Side-chain preferences of a minibinder for a Deinococcus DUF3775 protein

The target is a DUF3775 domain-containing protein from Deinococcus, modelled with this sequence: MSGRWADLHPVQRNYALALEEVKRVAVDVAFVQDLITLRFDHGDCTEQEWAELMDQADEELGLNAARAARDQALSALLVWGRTHTAQLRQVFAHRFTPDELAALDRIFDVFTRRGEVARMLLRLKVAA

The starting design is a 64-residue minibinder: SEEVKNYHNYLEVILEQLEDAYDERKELAKEKAATKESEELLEEIVDSYENIKKIKEWLKKQLQ

Co-folded model of the target and the binder:
């Protein structure tokens, strides 16, 4: 696993590491949240205290910060990719149609719109 | 070259992220939360994936 990433460009490796950190922190958060739920099940806290402790675990163990770092690393990767698409276009432009090549130019927009639509769908689920 | 290798690896990461995005959207659509915008994004994800995969596979052959 880690040896596989040693050959990556630093920007790509930074994103891969940020993803792994989110996974690691999420496991820790889940363990703590399970313990908090056991307290609630045994009557050692109220439902309101349970909910507050569940949210507090995300922040205290750094899940929110890890996700922000992942999002920043993804943004850096997408900028790197856009720059290198322009630099390397001659390598493959003769082999593919303009429509096929356009997918490379739209990567940044697709990922930006991904986040907006995900938030919209979550709002619809809550409102229902 | 090293530049081509790095770009190929970048496209592999992008393909993984597009696959994850498609799977996430497909699950939300099953919950009847689909909108016109989400359906359009799913179509764009599929089109982008197919074209990027063609380019990535060609680059992979050049690196062999």
């Amino acid at each position: 696993m880690s040896g596989r990433w040693a050959d990556l460009h630093p920007v790509q490796r930074n994103y891969a590491l940020a993803l792994e950190e989110v996974k690691r922190v999420a496991v820790d958060v889940a363990f703590v949240q399970d313990l908090i739920t056991l307290r609630f099940d045994h009557g050692d806290c109220t439902e309101q205290e349970w909910a507050e402790l569940m949210d507090q675990a995300d922040e205290e163990l750094g899940l929110n910060a890890a996700r922000a770092a992942r999002d920043q690393a993804l943004s850096a990767l997408l900028v790197w990719g856009r720059t290198h698409t322009a630099q390397l276009r001659q390598v493959f432009a003769h082999r593919f149609t303009p429509d096929e090549l356009a997918a490379l130019d739209r990567i940044f927009d697709v990922f930006t719109r991904r986040g907006e639509v995900a938030r919209m769908l979550l709002r619809l689920k809550v409102a229902a | 070259s090293e530049e081509v290798k790095n770009y190929h690896n970048y496209l592999e990461v992008i393909l993984e992220q597009l696959e994850d995005a498609y799977d996430e959207r497909k699950e939300l659509a099953k919950e009847k939360a689909a909108t016109k915008e989400s359906e359009e994004l799913l179509e764009e994800i599929v089109d982008s994936y197919e074209n990027i995969k063609k380019i990535k596979e060609w680059l992979k052959k050049q690196l062999q």

The site is largely helical. Binder helix 1 runs from target L8, W80 and L88, past Y15 and F111, to R114 and K125. Helix 2 returns along target R113, I107, E100 and F96. All structures and binding outcomes here are computed, and none is measured. Each trial makes one swap in the binder and is compared with the current lead, initially the starting design.

1. E37M replaces a helix 2 glutamate that only grazes target M120. The variant shows reduced predicted binding. Methionine lies against target V117 and M120, but binder R25 loses its hydrogen bond to the backbone of target R114, which may offset the added packing.

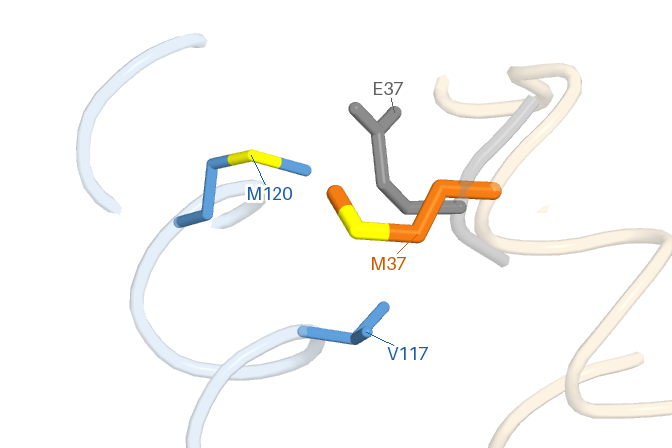
E37M beside target V117 and M120, with the old side chain gray, the new one orange and target residues blue. Dashes in these pictures mark polar contacts in a single prediction; some don't hold up in repeat predictions, and the text doesn't count them.

2. A33L enlarges a loop alanine at the fringe of target L121, L124 and K125. It is a large predicted loss for binding. No reliable bound arrangement emerges, so contacts cannot explain the result; the turn may need a small residue.

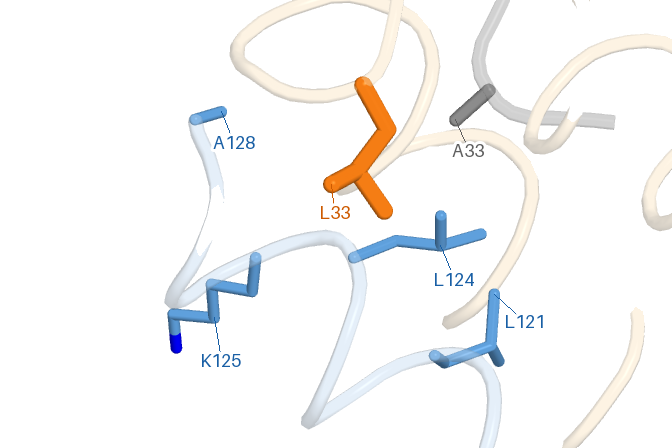
A33L with target L121, L124, K125 and A128.

3. E31W replaces a helix 1 glutamate that forms a salt bridge with target K125. Its modelled effect, relative to the current lead, is to reduce binding. Tryptophan meets target L121, K125 and A128, but the bridge goes, and binder R25 loses its hold on target R114 and V117. The new contacts apparently do not compensate.

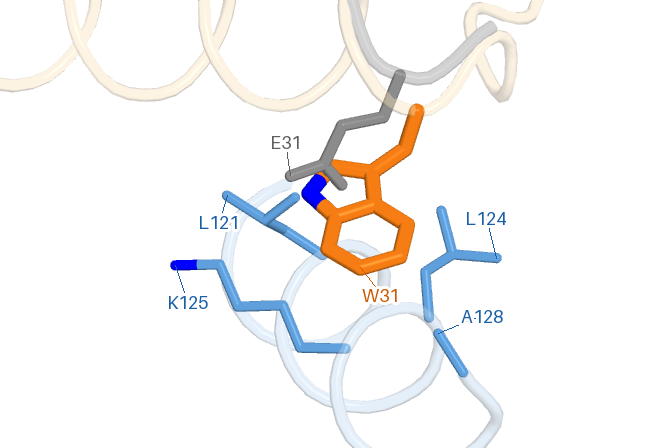
E31W near target L121, K125 and A128, with the old binder overlaid on the new pose.

4. N6Y changes a helix 1 asparagine that rests on target W80 and makes a backbone hydrogen bond with Q12. With this swap, predicted affinity falls steeply. Tyrosine keeps the bond but leaves W80 for target D7 and L8. Binder Y7 and Y10 lose target T85 and I107 respectively, suggesting that the ring unsettles its neighbours.

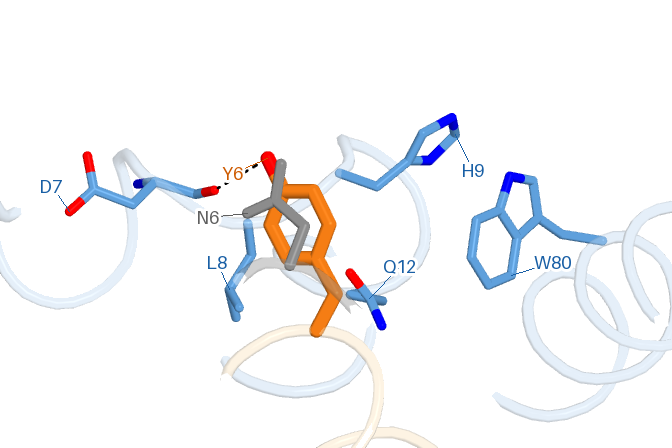
N6Y with target D7, L8, Q12 and W80.

5. Y10F removes the hydroxyl from a helix 1 tyrosine set among target L77, W80, G81 and I107. It is expected to weaken binding greatly. Phenylalanine retains all of these but I107. The hydroxyl may help fill the pocket, though so small a change in contacts hardly explains the size of the loss.

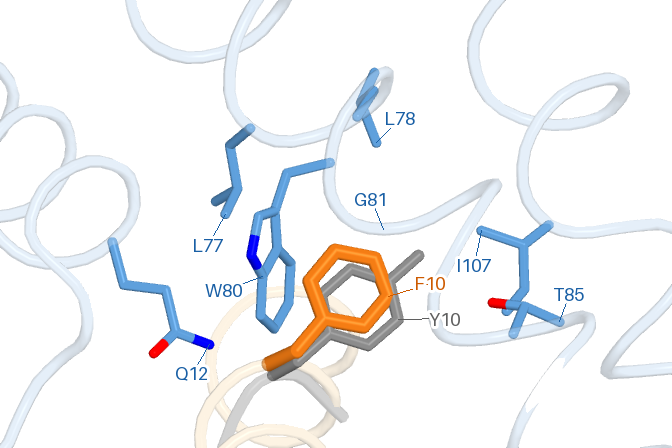
Y10F among target L77, W80, G81 and I107.

6. Y7H alters a helix 1 tyrosine that touches target H84, T85, L88 and F92 and hydrogen-bonds to T85. The variant shows sharply reduced binding in the prediction. The binder can no longer be placed with confidence, perhaps because histidine is too small and polar for this largely hydrophobic patch.

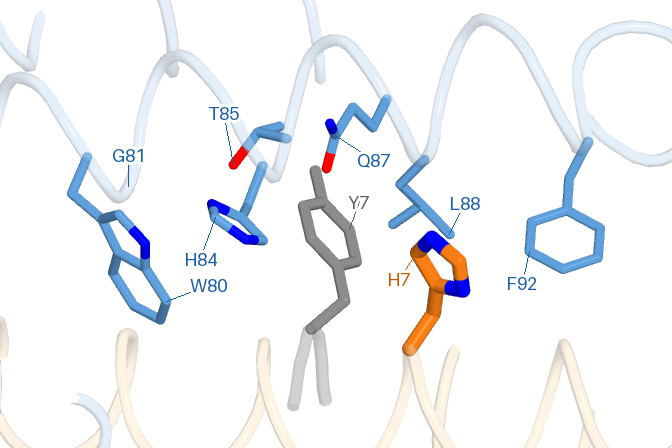
Y7H with target H84, T85, L88 and F92.

7. Q17D puts an acid midway along helix 1, where glutamine contacts target Y15 and F111 and hydrogen-bonds to Y15. It is a computed loss for binding. Aspartate keeps that bond and adds a backbone hydrogen bond with target R114, but binder E24 and E31 lose their salt bridges. A charge beside aromatic rings may also be costly to desolvate.

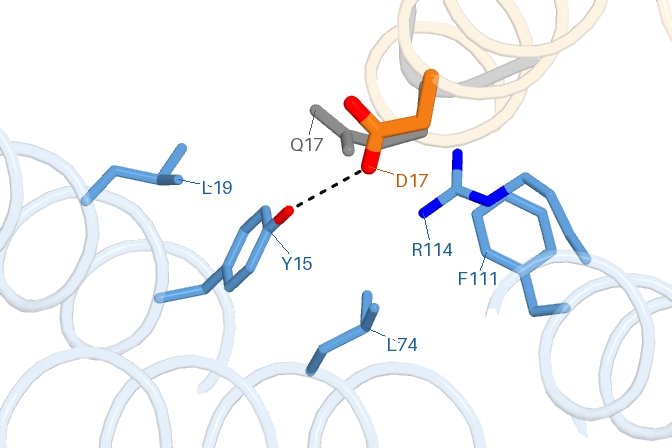
Q17D with target Y15, F111 and R114.

8. L11F enlarges a helix 1 leucine in marginal contact with target L104. Its predicted effect is to reduce binding severely. The ring reaches target L88 and L104, while binder Y7 loses target T85 and binder Y10 loses target I107. As with N6Y, added bulk seems to displace the tyrosines.

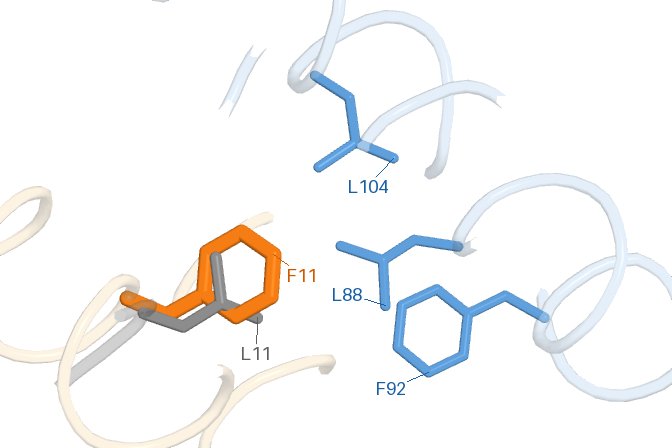
L11F with target L88, F92 and L104.

9. Y7N substitutes a short amide for the ring lying against target H84, T85, L88 and F92. Modelled affinity drops sharply. No dependable pose results, and together with Y7H this suggests that hydrogen-bonding ability cannot replace a large nonpolar face.

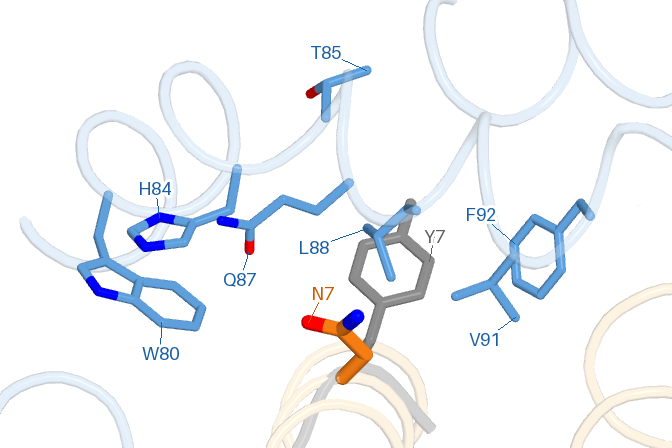
Y7N with target H84, T85, L88 and F92.

10. I45F replaces a helix 2 isoleucine that just brushes target V110. It is expected to weaken binding. Phenylalanine settles on V110, and binder D20 and K32 gain contacts with target K23 and K125 respectively. These gains do not explain the loss; the ring might disturb packing between the binder's own helices.

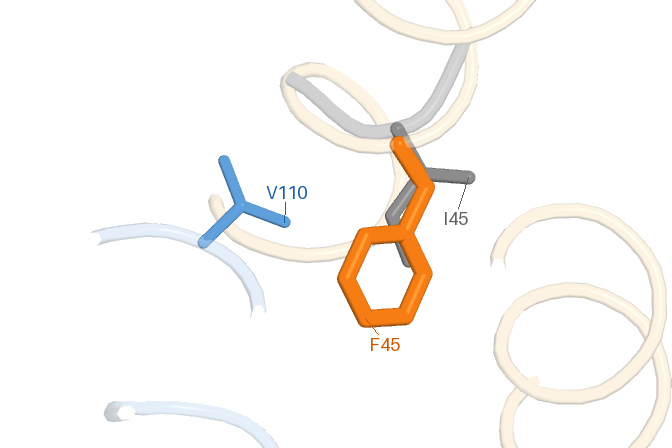
I45F beside target V110.

11. Y10I puts a branched aliphatic residue in place of the ring contacting target L77, W80, G81 and I107. The variant shows greatly reduced predicted binding. Its placement on the target is uncertain. Since phenylalanine also fares badly, the pocket probably favors tyrosine's full length and polar tip.

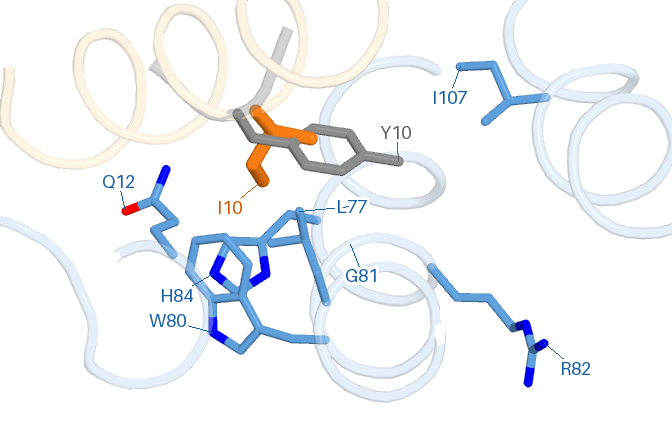
Y10I with target L77, W80, G81 and I107.

12. A21E adds charge where a helix 1 alanine touches target R114. It is roughly binding-neutral in the prediction and is not kept. Glutamate forms a salt bridge with R114 while binder E31 loses its bridge to target K125, so the changes may cancel.

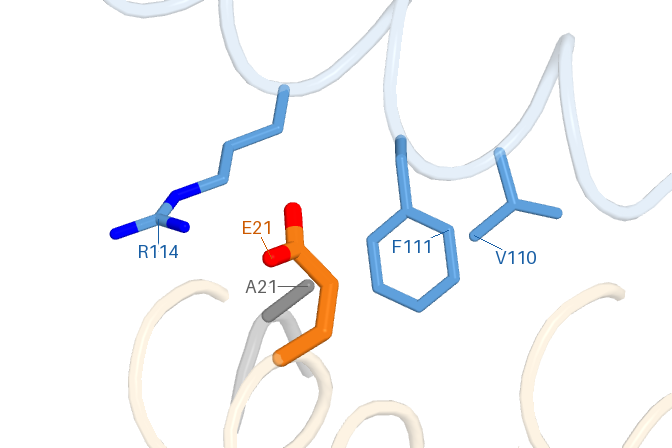
A21E with target V110, F111 and R114.

13. E3M changes a glutamate near the start of helix 1 that skims target L88. What it does to computed binding is essentially nothing, and the starting design remains the current lead. Methionine only grazes target Q87, V91 and F92, probably staying too exposed to contribute.

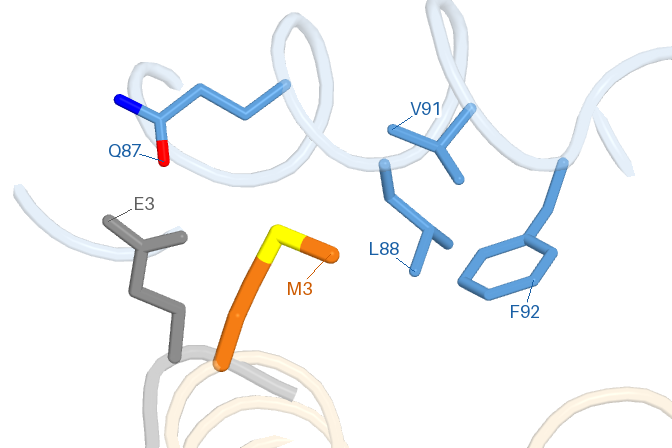
E3M near target Q87, L88, V91 and F92.

14. Q17G removes the side chain that hydrogen-bonds to target Y15 and leans on Y15 and F111. Predicted affinity climbs, and the variant becomes the current lead. Glycine itself makes little contact, but binder V13 gains target L8, binder D20 gains target L19, and binder E16 pairs with target R4. Binder E31 loses its salt bridge. Although glycine usually destabilizes helices, here it may let helix 1 sit closer than glutamine or aspartate allows.

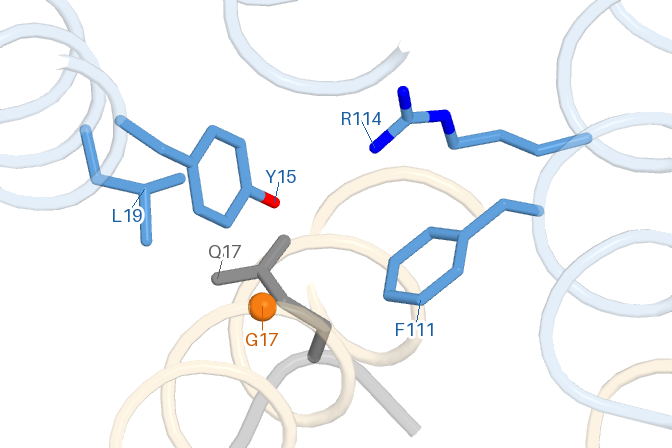
Q17G with target Y15, L19 and F111.

15. E31R reverses the charge of a helix 1 residue that now has no stable target partner. It is expected to improve binding, and joins Q17G in the current lead. Arginine lies along target W50 and M54 and forms salt bridges with D55 and D58. Its long stem and positive tip plausibly suit this hydrophobic and acidic patch, which tryptophan did not engage in the earlier background. Distant contacts shift too: binder Y10 gains target T85, while binder K54 loses its bridge to target E100.

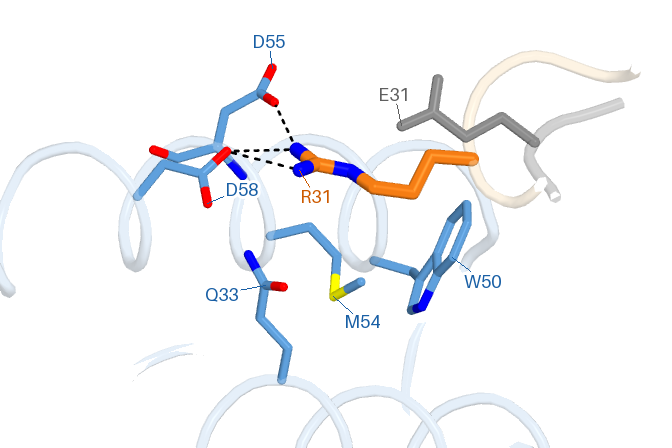
E31R with target W50, M54, D55 and D58, with the old binder overlaid on the new pose.

16. N51V replaces a helix 2 asparagine lying against target D99 and E100. The variant shows essentially unchanged predicted binding and is not carried forward. Valine touches target E100 and A103, but binder I52 gives up A103, so packing seems merely redistributed.

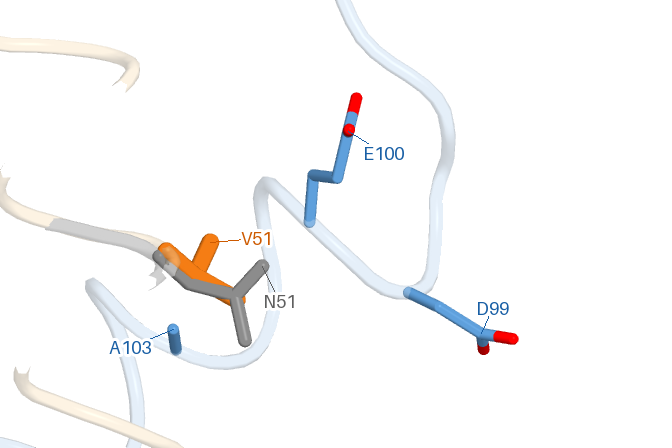
N51V with target D99, E100 and A103.

17. Y7F removes the hydroxyl from a tyrosine that now contacts target T85, L88 and R89. Modelled affinity is about preserved, and the current lead keeps tyrosine. Phenylalanine contacts target T85, L88 and L104. Given the histidine and asparagine results, the six-membered ring appears to be what matters, at least in this background, where the hydrogen bond to T85 is already absent.

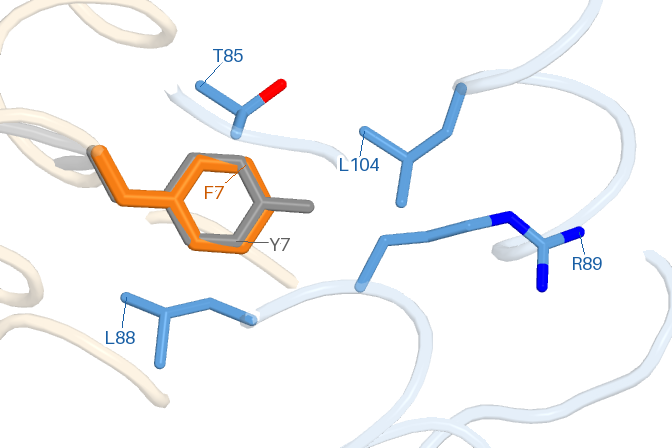
Y7F with target T85, L88, R89 and L104.

18. R25I replaces a helix 1 arginine that by now scarcely reaches target R114. Its predicted effect is to improve binding, and it is kept. Isoleucine nestles against target R114, V117 and A118. Binder E24 and K32 gain salt bridges to target R114 and D55 respectively, and binder L28 reaches target L122. The swap probably both covers a nonpolar patch and removes a positive charge beside R114.

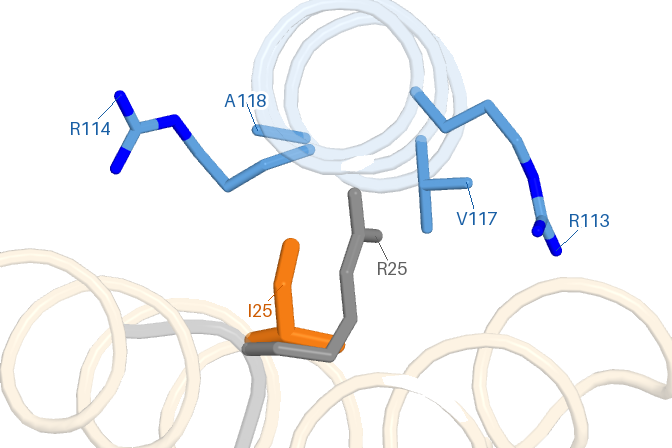
R25I with target R113, R114, V117 and A118.

The best design of the series carries Q17G, R25I and E31R. Its interface is confidently modelled, and it is predicted to bind far better than the start: SEEVKNYHNYLEVILEGLEDAYDEIKELAKRKAATKESEELLEEIVDSYENIKKIKEWLKKQLQ

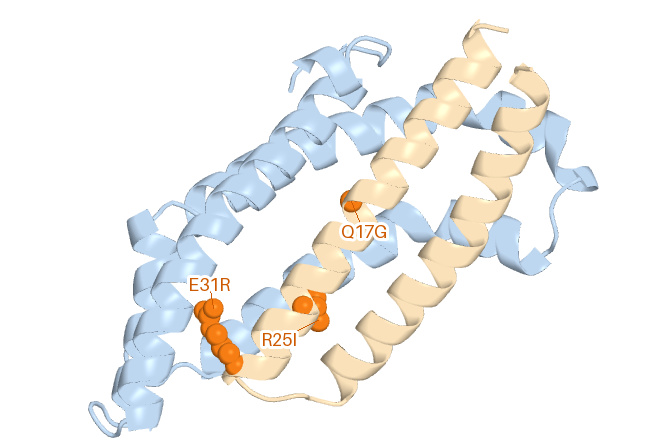
The final complex, with the target pale blue, the binder pale orange and the side chains that differ from the start as orange spheres.

The predictions favor an aromatic anchor early in binder helix 1: tyrosine at position 10 against target L77, W80 and G81, and tyrosine or phenylalanine at 7 against target T85 and L88. Farther along they favor glycine at 17, a hydrophobic residue such as isoleucine at 25 facing target V117 and A118, and arginine at 31 beside target D55 and D58. In the final model, binder I14, L18, L28, L41, I52, I55 and W58 supply further nonpolar contact, and binder E16, D20, E24 and E44 pair with target arginines, although no trial tests these positions.

The predictions disfavor smaller polar residues at binder position 7, phenylalanine or isoleucine at 10, aspartate at 17 and tryptophan at 31. They also disfavor extra bulk at 6, 11, 33 and 45, and methionine at 37, while the swaps tried at 3, 21 and 51 make little difference. A new local contact is thus a poor guide to predicted binding unless the rest of the interface is weighed with it.